Substitutions in a nanobody directed at a GIY-YIG domain-containing protein

The starting design is a 126-residue nanobody, modelled with CDR3 running along a strand of its target, a GIY-YIG domain-containing protein, and CDR2 resting against an adjacent helix. All structures and binding effects described here are computed, not measured.

Target sequence: MYYLYVLKCADGTLYTGITMDLKKRVMEHNTSNVLGARYTRSRRPVYLVYSKEAGDESAAKSEEYRFKQLSRAAKLALLKLKK

Starting design: QVQLVESGGGLVQAGDSLRLSCAASGRTFSNSVVGWFRQALGKEREFVAVINLVQDIPYYTDSVKGRFTISRDNAKNTVYLQMNSLKPEDTAVYYCARPSVFILGRPFEPSDYDYWGQGTQVTVSS

The two are predicted to dock like this:
Amino acid sequence: MYYLYVLKCADGTLYTGITMDLKKRVMEHNTSNVLGARYTRSRRPVYLVYSKEAGDESAAKSEEYRFKQLSRAAKLALLKLKK
Amino acid sequence: QVQLVESGGGLVQAGDSLRLSCAASGRTFSNSVVGWFRQALGKEREFVAVINLVQDIPYYTDSVKGRFTISRDNAKNTVYLQMNSLKPEDTAVYYCARPSVFILGRPFEPSDYDYWGQGTQVTVSS
Repeated sequence: MYYLYVLKCADGTLYTGITMDLKKRVMEHNTSNVLGARYTRSRRPVYLVYSKEAGDESAAKSEEYRFKQLSRAAKLALLKLKK
Repeated sequence: QVQLVESGGGLVQAGDSLRLSCAASGRTFSNSVVGWFRQALGKEREFVAVINLVQDIPYYTDSVKGRFTISRDNAKNTVYLQMNSLKPEDTAVYYCARPSVFILGRPFEPSDYDYWGQGTQVTVSS
């Protein structure tokens, strides 16, 4: 099972990704300098604000692409977050 | 397919404590959110508490803050609701639930939860 997920970073920006293991991946974003992402490493701590069961990898990549095409305003509205 | 089973309900006096359990079969809780909801006779199902099992972050409805604690057992694929200082208005059927979609700003809506247990009755007499 792949998940689409969104993290809110310390600077208020959003990071979108996919993974089979949300707990492991969020831990990597917050703690690992090797397995984390460059974007989130400089913006820690990060926390989960959205996740969705997305099915197989192909389905998850399609959902990730569509989510990343949204404007910041549309993302915040979907996530029910304050500007 | 996920099955959720609640247990630990019963009849108690005002001021007593109960601990409810939510056990999952099939998928583990480790990549999910688990919520507790309750439904009093003649009322709609309402949010009580939720835990984000990805980061172990709990949230509570205002009327239970400081009295109820949601937690997990890492070894047993089980989520608990510890209910202290129970009041007659806490009387309800308590349900645990999982969503297929988690939204931090909206984890409190029953319509966002796709997997539900059968419920356990909690009755608090005065």

Numbering is sequential along each chain and follows no antibody scheme. Binder Ser100, Phe102 and Leu104 form backbone hydrogen bonds with target Glu53, Ser51 and Val49, respectively. Between them, Val101 and Ile103 pack against target Tyr50. In CDR2, Val54 lies on target Leu22, Lys23, Val26 and Leu48. In CDR1, Asn31 touches target Tyr3 and Leu22, and Arg27 pairs with target Glu53. Each variant is built from and compared with the working design, the best up to that point. Residues belong to the binder unless marked as the target's.

With V54I/Q55G, recognition of the target is predicted to deteriorate. No reliable pose emerges. Gln55 had packed on target Val26 and Tyr47 and hydrogen-bonded to the backbone of target Val46 and Leu48. Glycine has no side chain to do this and may also loosen CDR2.

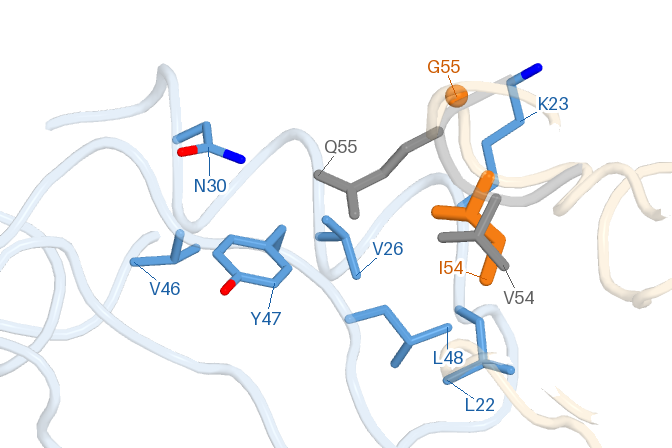
V54I/Q55G laid onto the earlier pose near target Leu22, Val26 and Leu48, with old side chains gray, new ones orange and target residues blue. Only one of the repeated predictions is pictured each time, with dashes for its possible hydrogen bonds; the description keeps to bonds found in a majority of the models.

The predicted effect of R27K/Q55I/L104I on binding is unfavorable. The complex is again uncertain. Isoleucine lacks the amide of Gln55, lysine shortens the reach of position 27 toward target Glu53, and branching near the backbone at 104 may alter the fit on target Val49.

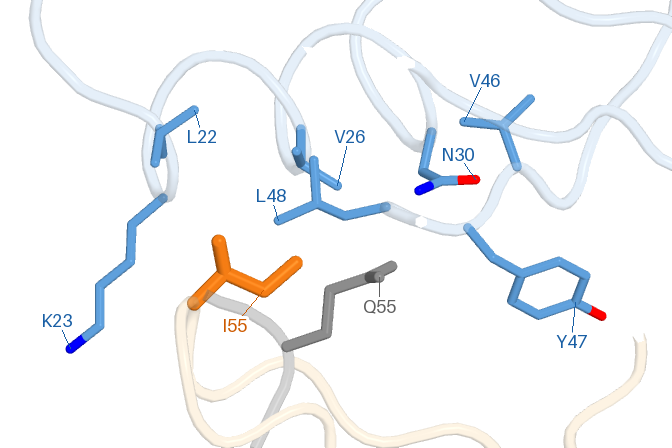
Q55I beside target Val26, Val46, Tyr47 and Leu48.

For the V54I/S100R variant, predicted affinity improves. Ile54 keeps the same four target partners as valine, with one more carbon to bury. Arg100 retains the backbone bond to target Glu53 and adds packing and a salt bridge there. These gains plausibly outweigh the loss of Gln55's contacts with target Val26 and Val46. The variant becomes the working design.

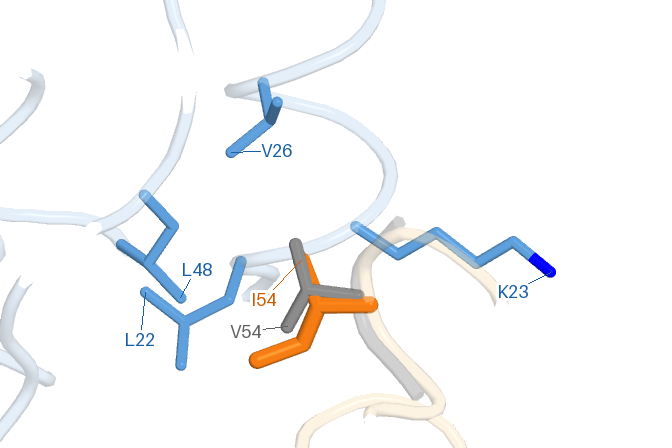
V54I among target Leu22, Lys23, Val26 and Leu48.

The computed affinity of S30Y/I103L/R106D comes out far behind that of the working design. Its placement is unresolved. Ser30 only grazed target Lys23, whereas Ile103 packed on target Tyr50, Leu79 and Lys80, and Arg106 on target Lys80. Aspartate might seem a natural partner for that lysine, but no benefit is evident in this combination.

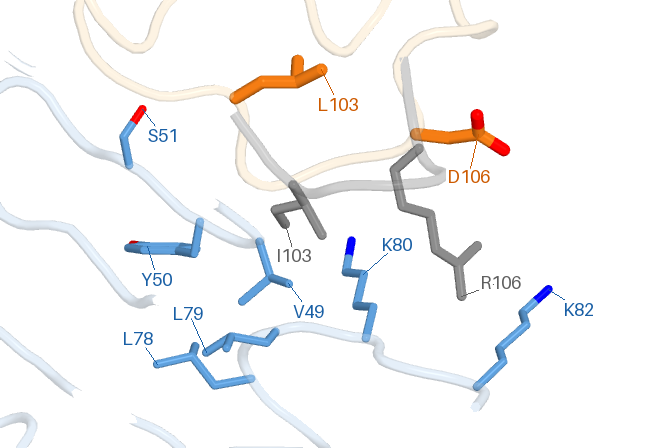
I103L and R106D laid onto the earlier pose near target Tyr50, Leu79 and Lys80.

When R100L/L104Y is applied, binding is expected to weaken sharply. The model finds no dependable pose. Leucine cannot form the salt bridge to target Glu53, and tyrosine may be too bulky where Leu104 lay on target Tyr47 and Val49.

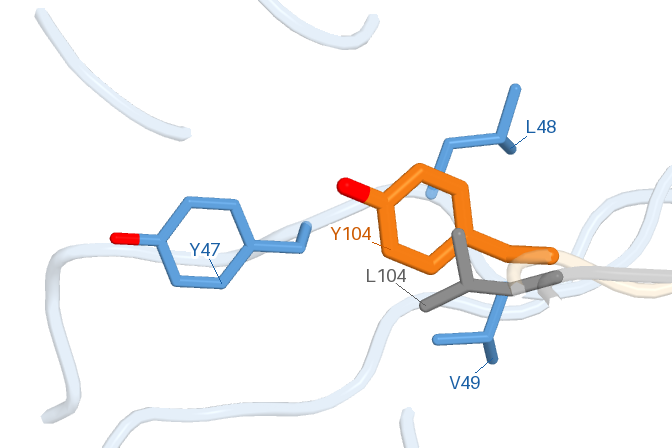
L104Y beside target Tyr47, Leu48 and Val49.

The modelled interface of R27K/N31Y/F102S is far worse than that of the working design. No convincing arrangement remains. Asn31 had hydrogen-bonded to the target backbone at Met20, Leu22 and Lys23, a close fit that tyrosine is unlikely to reproduce. Serine also removes the ring that covered target Leu48, Val49 and Tyr50.

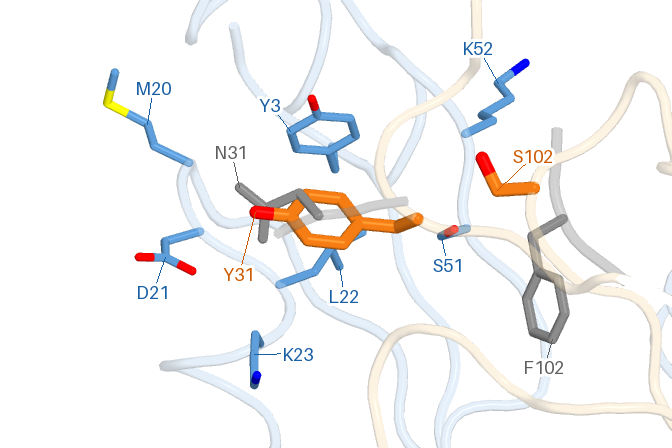
N31Y and F102S with target Tyr3, Leu22, Lys23 and Ser51.

With P58T/V101I, recognition is predicted to improve. Position 58 in CDR2 has no persistent target contact before or after. Ile101 packs on target Tyr50 and Lys52 as valine did, and may fill that space better while keeping the branched shape that suits a strand. An indirect effect of Thr58 is also possible. Both substitutions are carried forward.

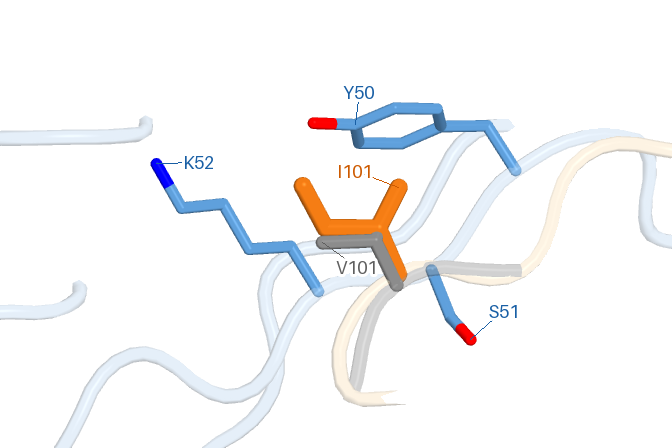
V101I against target Tyr50 and Lys52.

The computed effect of I54V/R100S/F102H is strongly unfavorable. The pose becomes unreliable. Two substitutions restore starting residues, and the third puts a smaller, more polar ring against target Leu48, Val49 and Tyr50. Since the starting design docked with Val54 and Ser100, His102 is a likely contributor.

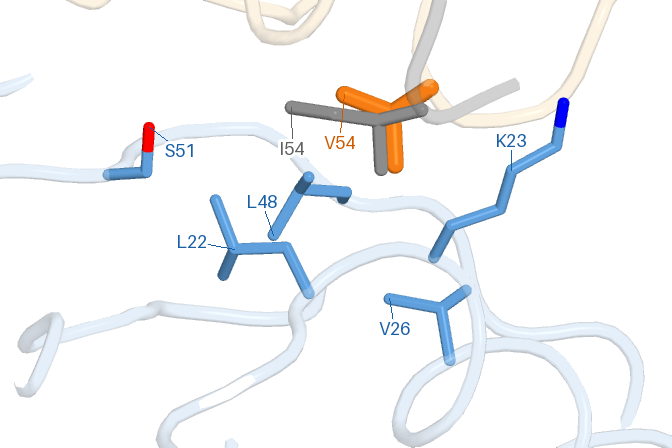
I54V near target Leu22, Lys23 and Leu48.

For R100E/I103V, predicted affinity declines steeply. Glu100 keeps the backbone bond and packing with target Glu53 but replaces the salt bridge with a like charge, the probable liability. Tyr115 also loses its hydrogen bond to that glutamate, and Gln55 its packing on target Leu48. Val103 still covers target Tyr50 and Leu79 and also touches target Lys80.

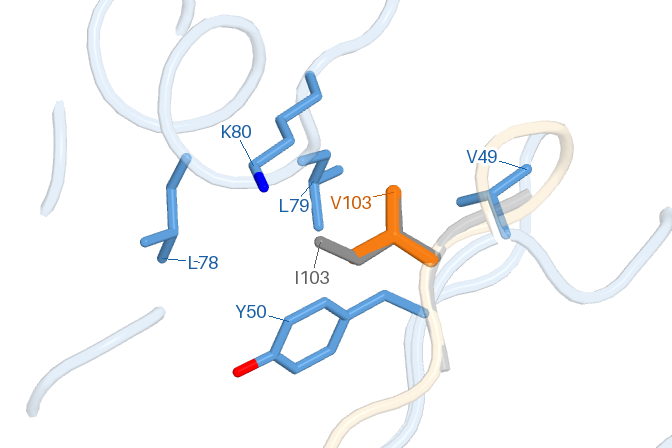
I103V near target Tyr50, Leu79 and Lys80.

Set against the working design, I101L/Y115R comes out behind in predicted affinity. Leu101 keeps the same partners, and Arg115 turns a hydrogen bond to target Glu53 into a salt bridge. However, Arg27 loses its own bridge there, perhaps through competition, and Phe102 leaves target Leu48. Arg106 gives up a bond to the backbone of target Lys80 and sits near its positive charge.

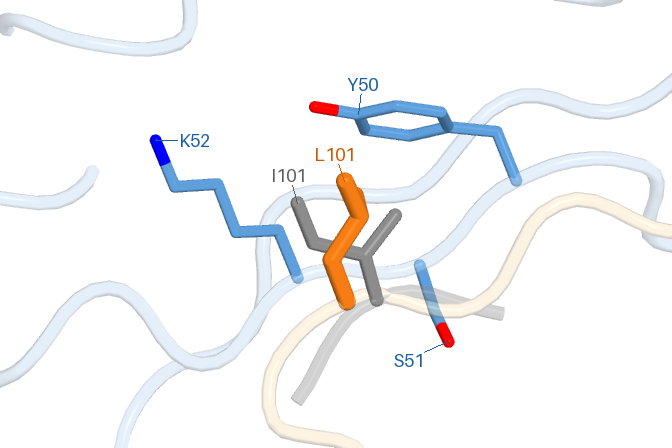
I101L against target Tyr50 and Lys52.

When I54F/I101T/Y115F is applied, binding is expected to weaken greatly. The binder has no well-defined placement. Phenylalanine may crowd target Leu22 and Leu48, threonine brings a hydroxyl to the packing on target Tyr50, and Phe115 lacks the hydroxyl available to bond with target Glu53.

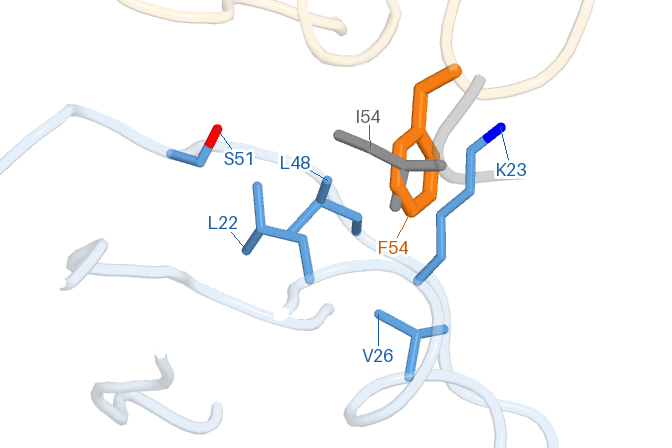
I54F near target Leu22, Lys23 and Leu48.

The interface of S30Q/R100Q is predicted to be worse. Gln30 makes no lasting contact where serine brushed target Lys23. Gln100 preserves the backbone bond and packing with target Glu53 but forms no salt bridge, which suggests that a long polar side chain does not fully replace arginine.

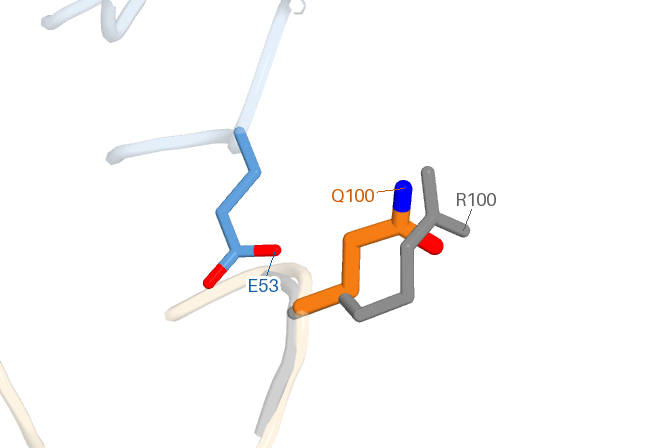
R100Q beside target Glu53.

With N31I/L104M, modelled recognition deteriorates. Ile31 loses asparagine's packing on target Tyr3, Asp21 and Leu22 and its bonds to the target backbone. Arg27 also detaches from target Met1 and Glu53, suggesting a wider release of CDR1. Met104 keeps target Val49 but loses target Tyr47, and Gln55 stops packing on target Leu48.

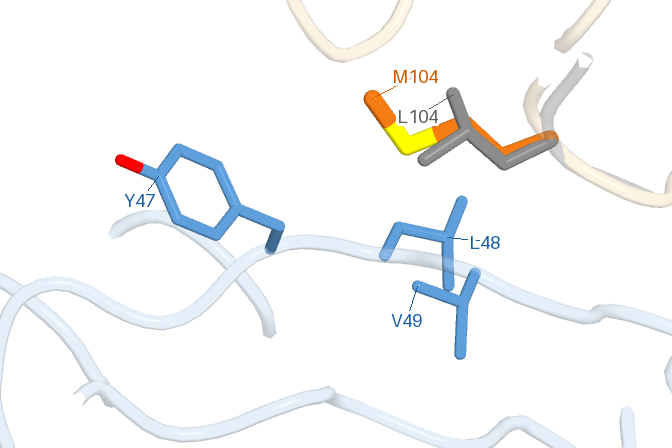
L104M beside target Tyr47 and Val49.

The predicted effect of R100L/F102S/Y115G is severely unfavorable. No credible pose is obtained. The variant removes two polar partners of target Glu53 along with the ring over target Leu48, so CDR3 probably loses both polar and hydrophobic support.

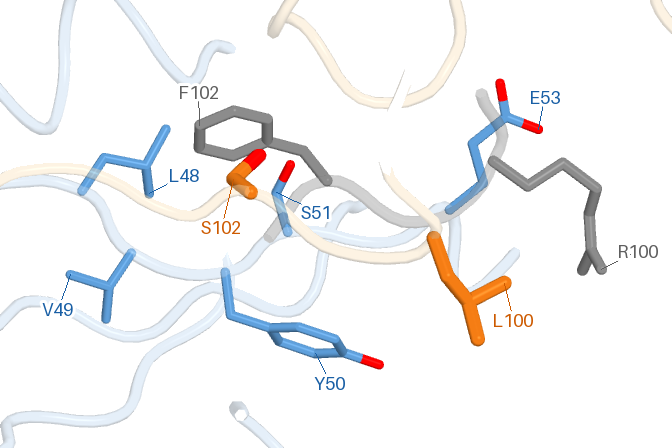
F102S and R100L along target Leu48, Tyr50, Ser51 and Glu53.

For F102M/I103W, computed affinity declines. Met102 holds target Leu48 and the backbone bond to target Ser51 but no longer covers target Val49 and Tyr50. Trp103 keeps isoleucine's contacts, reaches target Lys80 and hydrogen-bonds to the backbone of target Leu78. The added contacts may not repay the loss of the ring at 102.

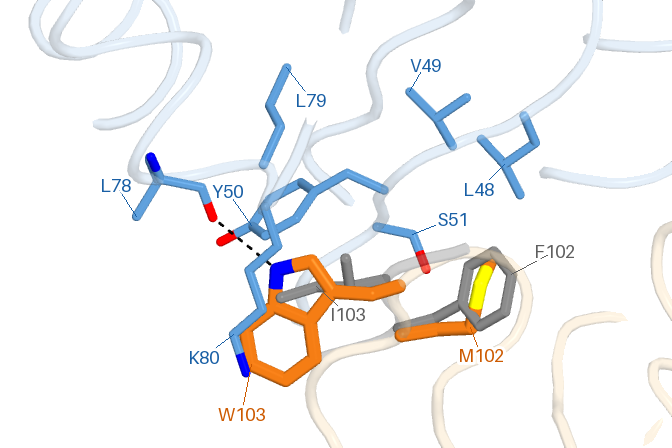
I103W and F102M near target Leu48, Tyr50, Leu78 and Leu79.

The predicted affinity of I54F/F102V falls far behind that of the working design. Docking is uncertain. Both positions had packed on target Leu48, and enlarging one apparently does not compensate for shrinking the other.

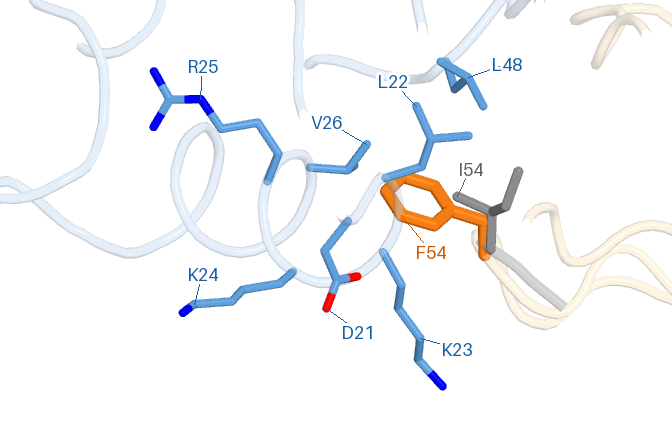
I54F laid onto the earlier pose near target Leu22, Lys23 and Leu48.

When L53F/P107Y/D114S is applied, binding is expected to strengthen greatly. Position 53 in CDR2 only skims target Lys23 with either residue, and CDR3 positions 107 and 114 make no stable contact. Tyr115 gains packing on target Glu53, while Ile54 loses target Lys23 and Arg100 moves near the like-charged target Lys52. These shifts do not explain the size of the gain, which may reflect loop conformation or the removal of a negative charge. The variant becomes the working design.

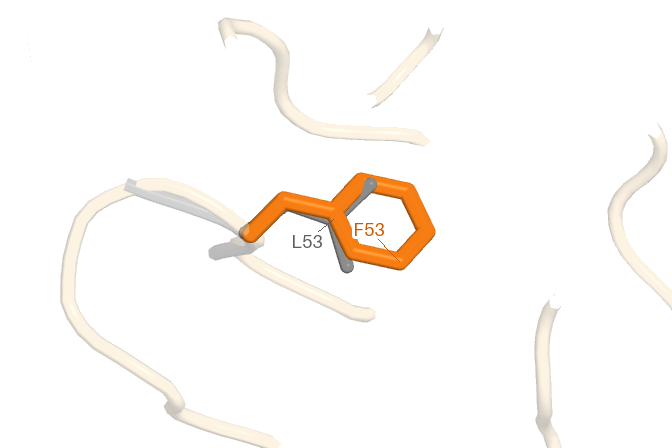
L53F, with no target residue close enough to be drawn.

The modelled interface of V33A/R100S is far worse. Position 33 in CDR1 stays off the target. Ser100 keeps the backbone bond and packing with target Glu53 and removes the like charge near target Lys52. Phe102 gains target Tyr50, while Ile101 loses target Lys52. Arg100 has no salt bridge in this working design, so the loss may involve overall charge or loop support from Val33.

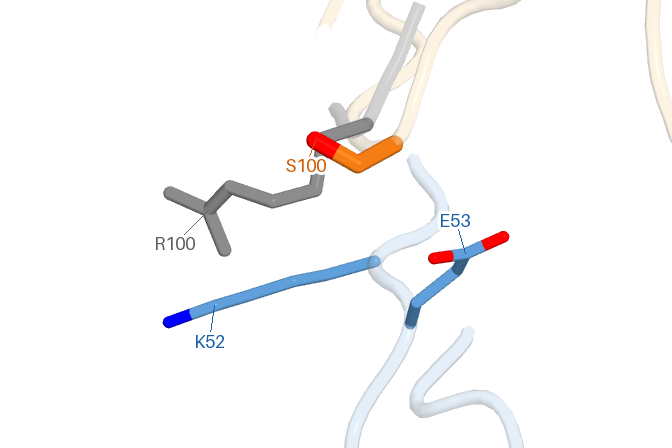
R100S near target Lys52 and Glu53.

The best design overall carries L53F/V54I/P58T/S100R/V101I/P107Y/D114S. It is predicted to bind far better than the starting design, with a confidently modelled interface.

Final design: QVQLVESGGGLVQAGDSLRLSCAASGRTFSNSVVGWFRQALGKEREFVAVINFIQDITYYTDSVKGRFTISRDNAKNTVYLQMNSLKPEDTAVYYCARPRIFILGRYFEPSDYSYWGQGTQVTVSS

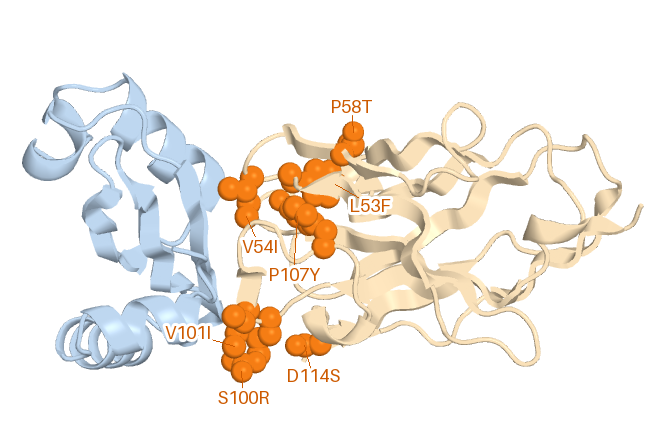
The final complex, with the target pale blue, the binder pale orange and side chains that differ from the start as orange spheres.

Because every variant combines substitutions, preferences at single positions are inferences. The predictions favor a CDR3 that pairs its backbone with target Val49, Ser51 and Glu53 and presents hydrophobic side chains along that strand: Ile101 and Ile103 on target Tyr50, Phe102 on target Leu48, and Leu104 on target Tyr47 and Val49. They also favor a medium aliphatic residue at 54 against target Leu22 and Leu48, and amides at 31 and 55 that bond to the target backbone.

Target Glu53 appears to suit basic and hydrogen-bonding neighbors. In the final model it pairs with Arg27 and Arg98 and contacts Arg100 and Tyr115, while Asp56 pairs with target Lys23. The predictions argue against replacing Arg100 or Phe102, putting an aromatic ring at 54, or removing the amides. Positions with little or no target contact remain worth varying, since the largest predicted step forward comes from three of them together.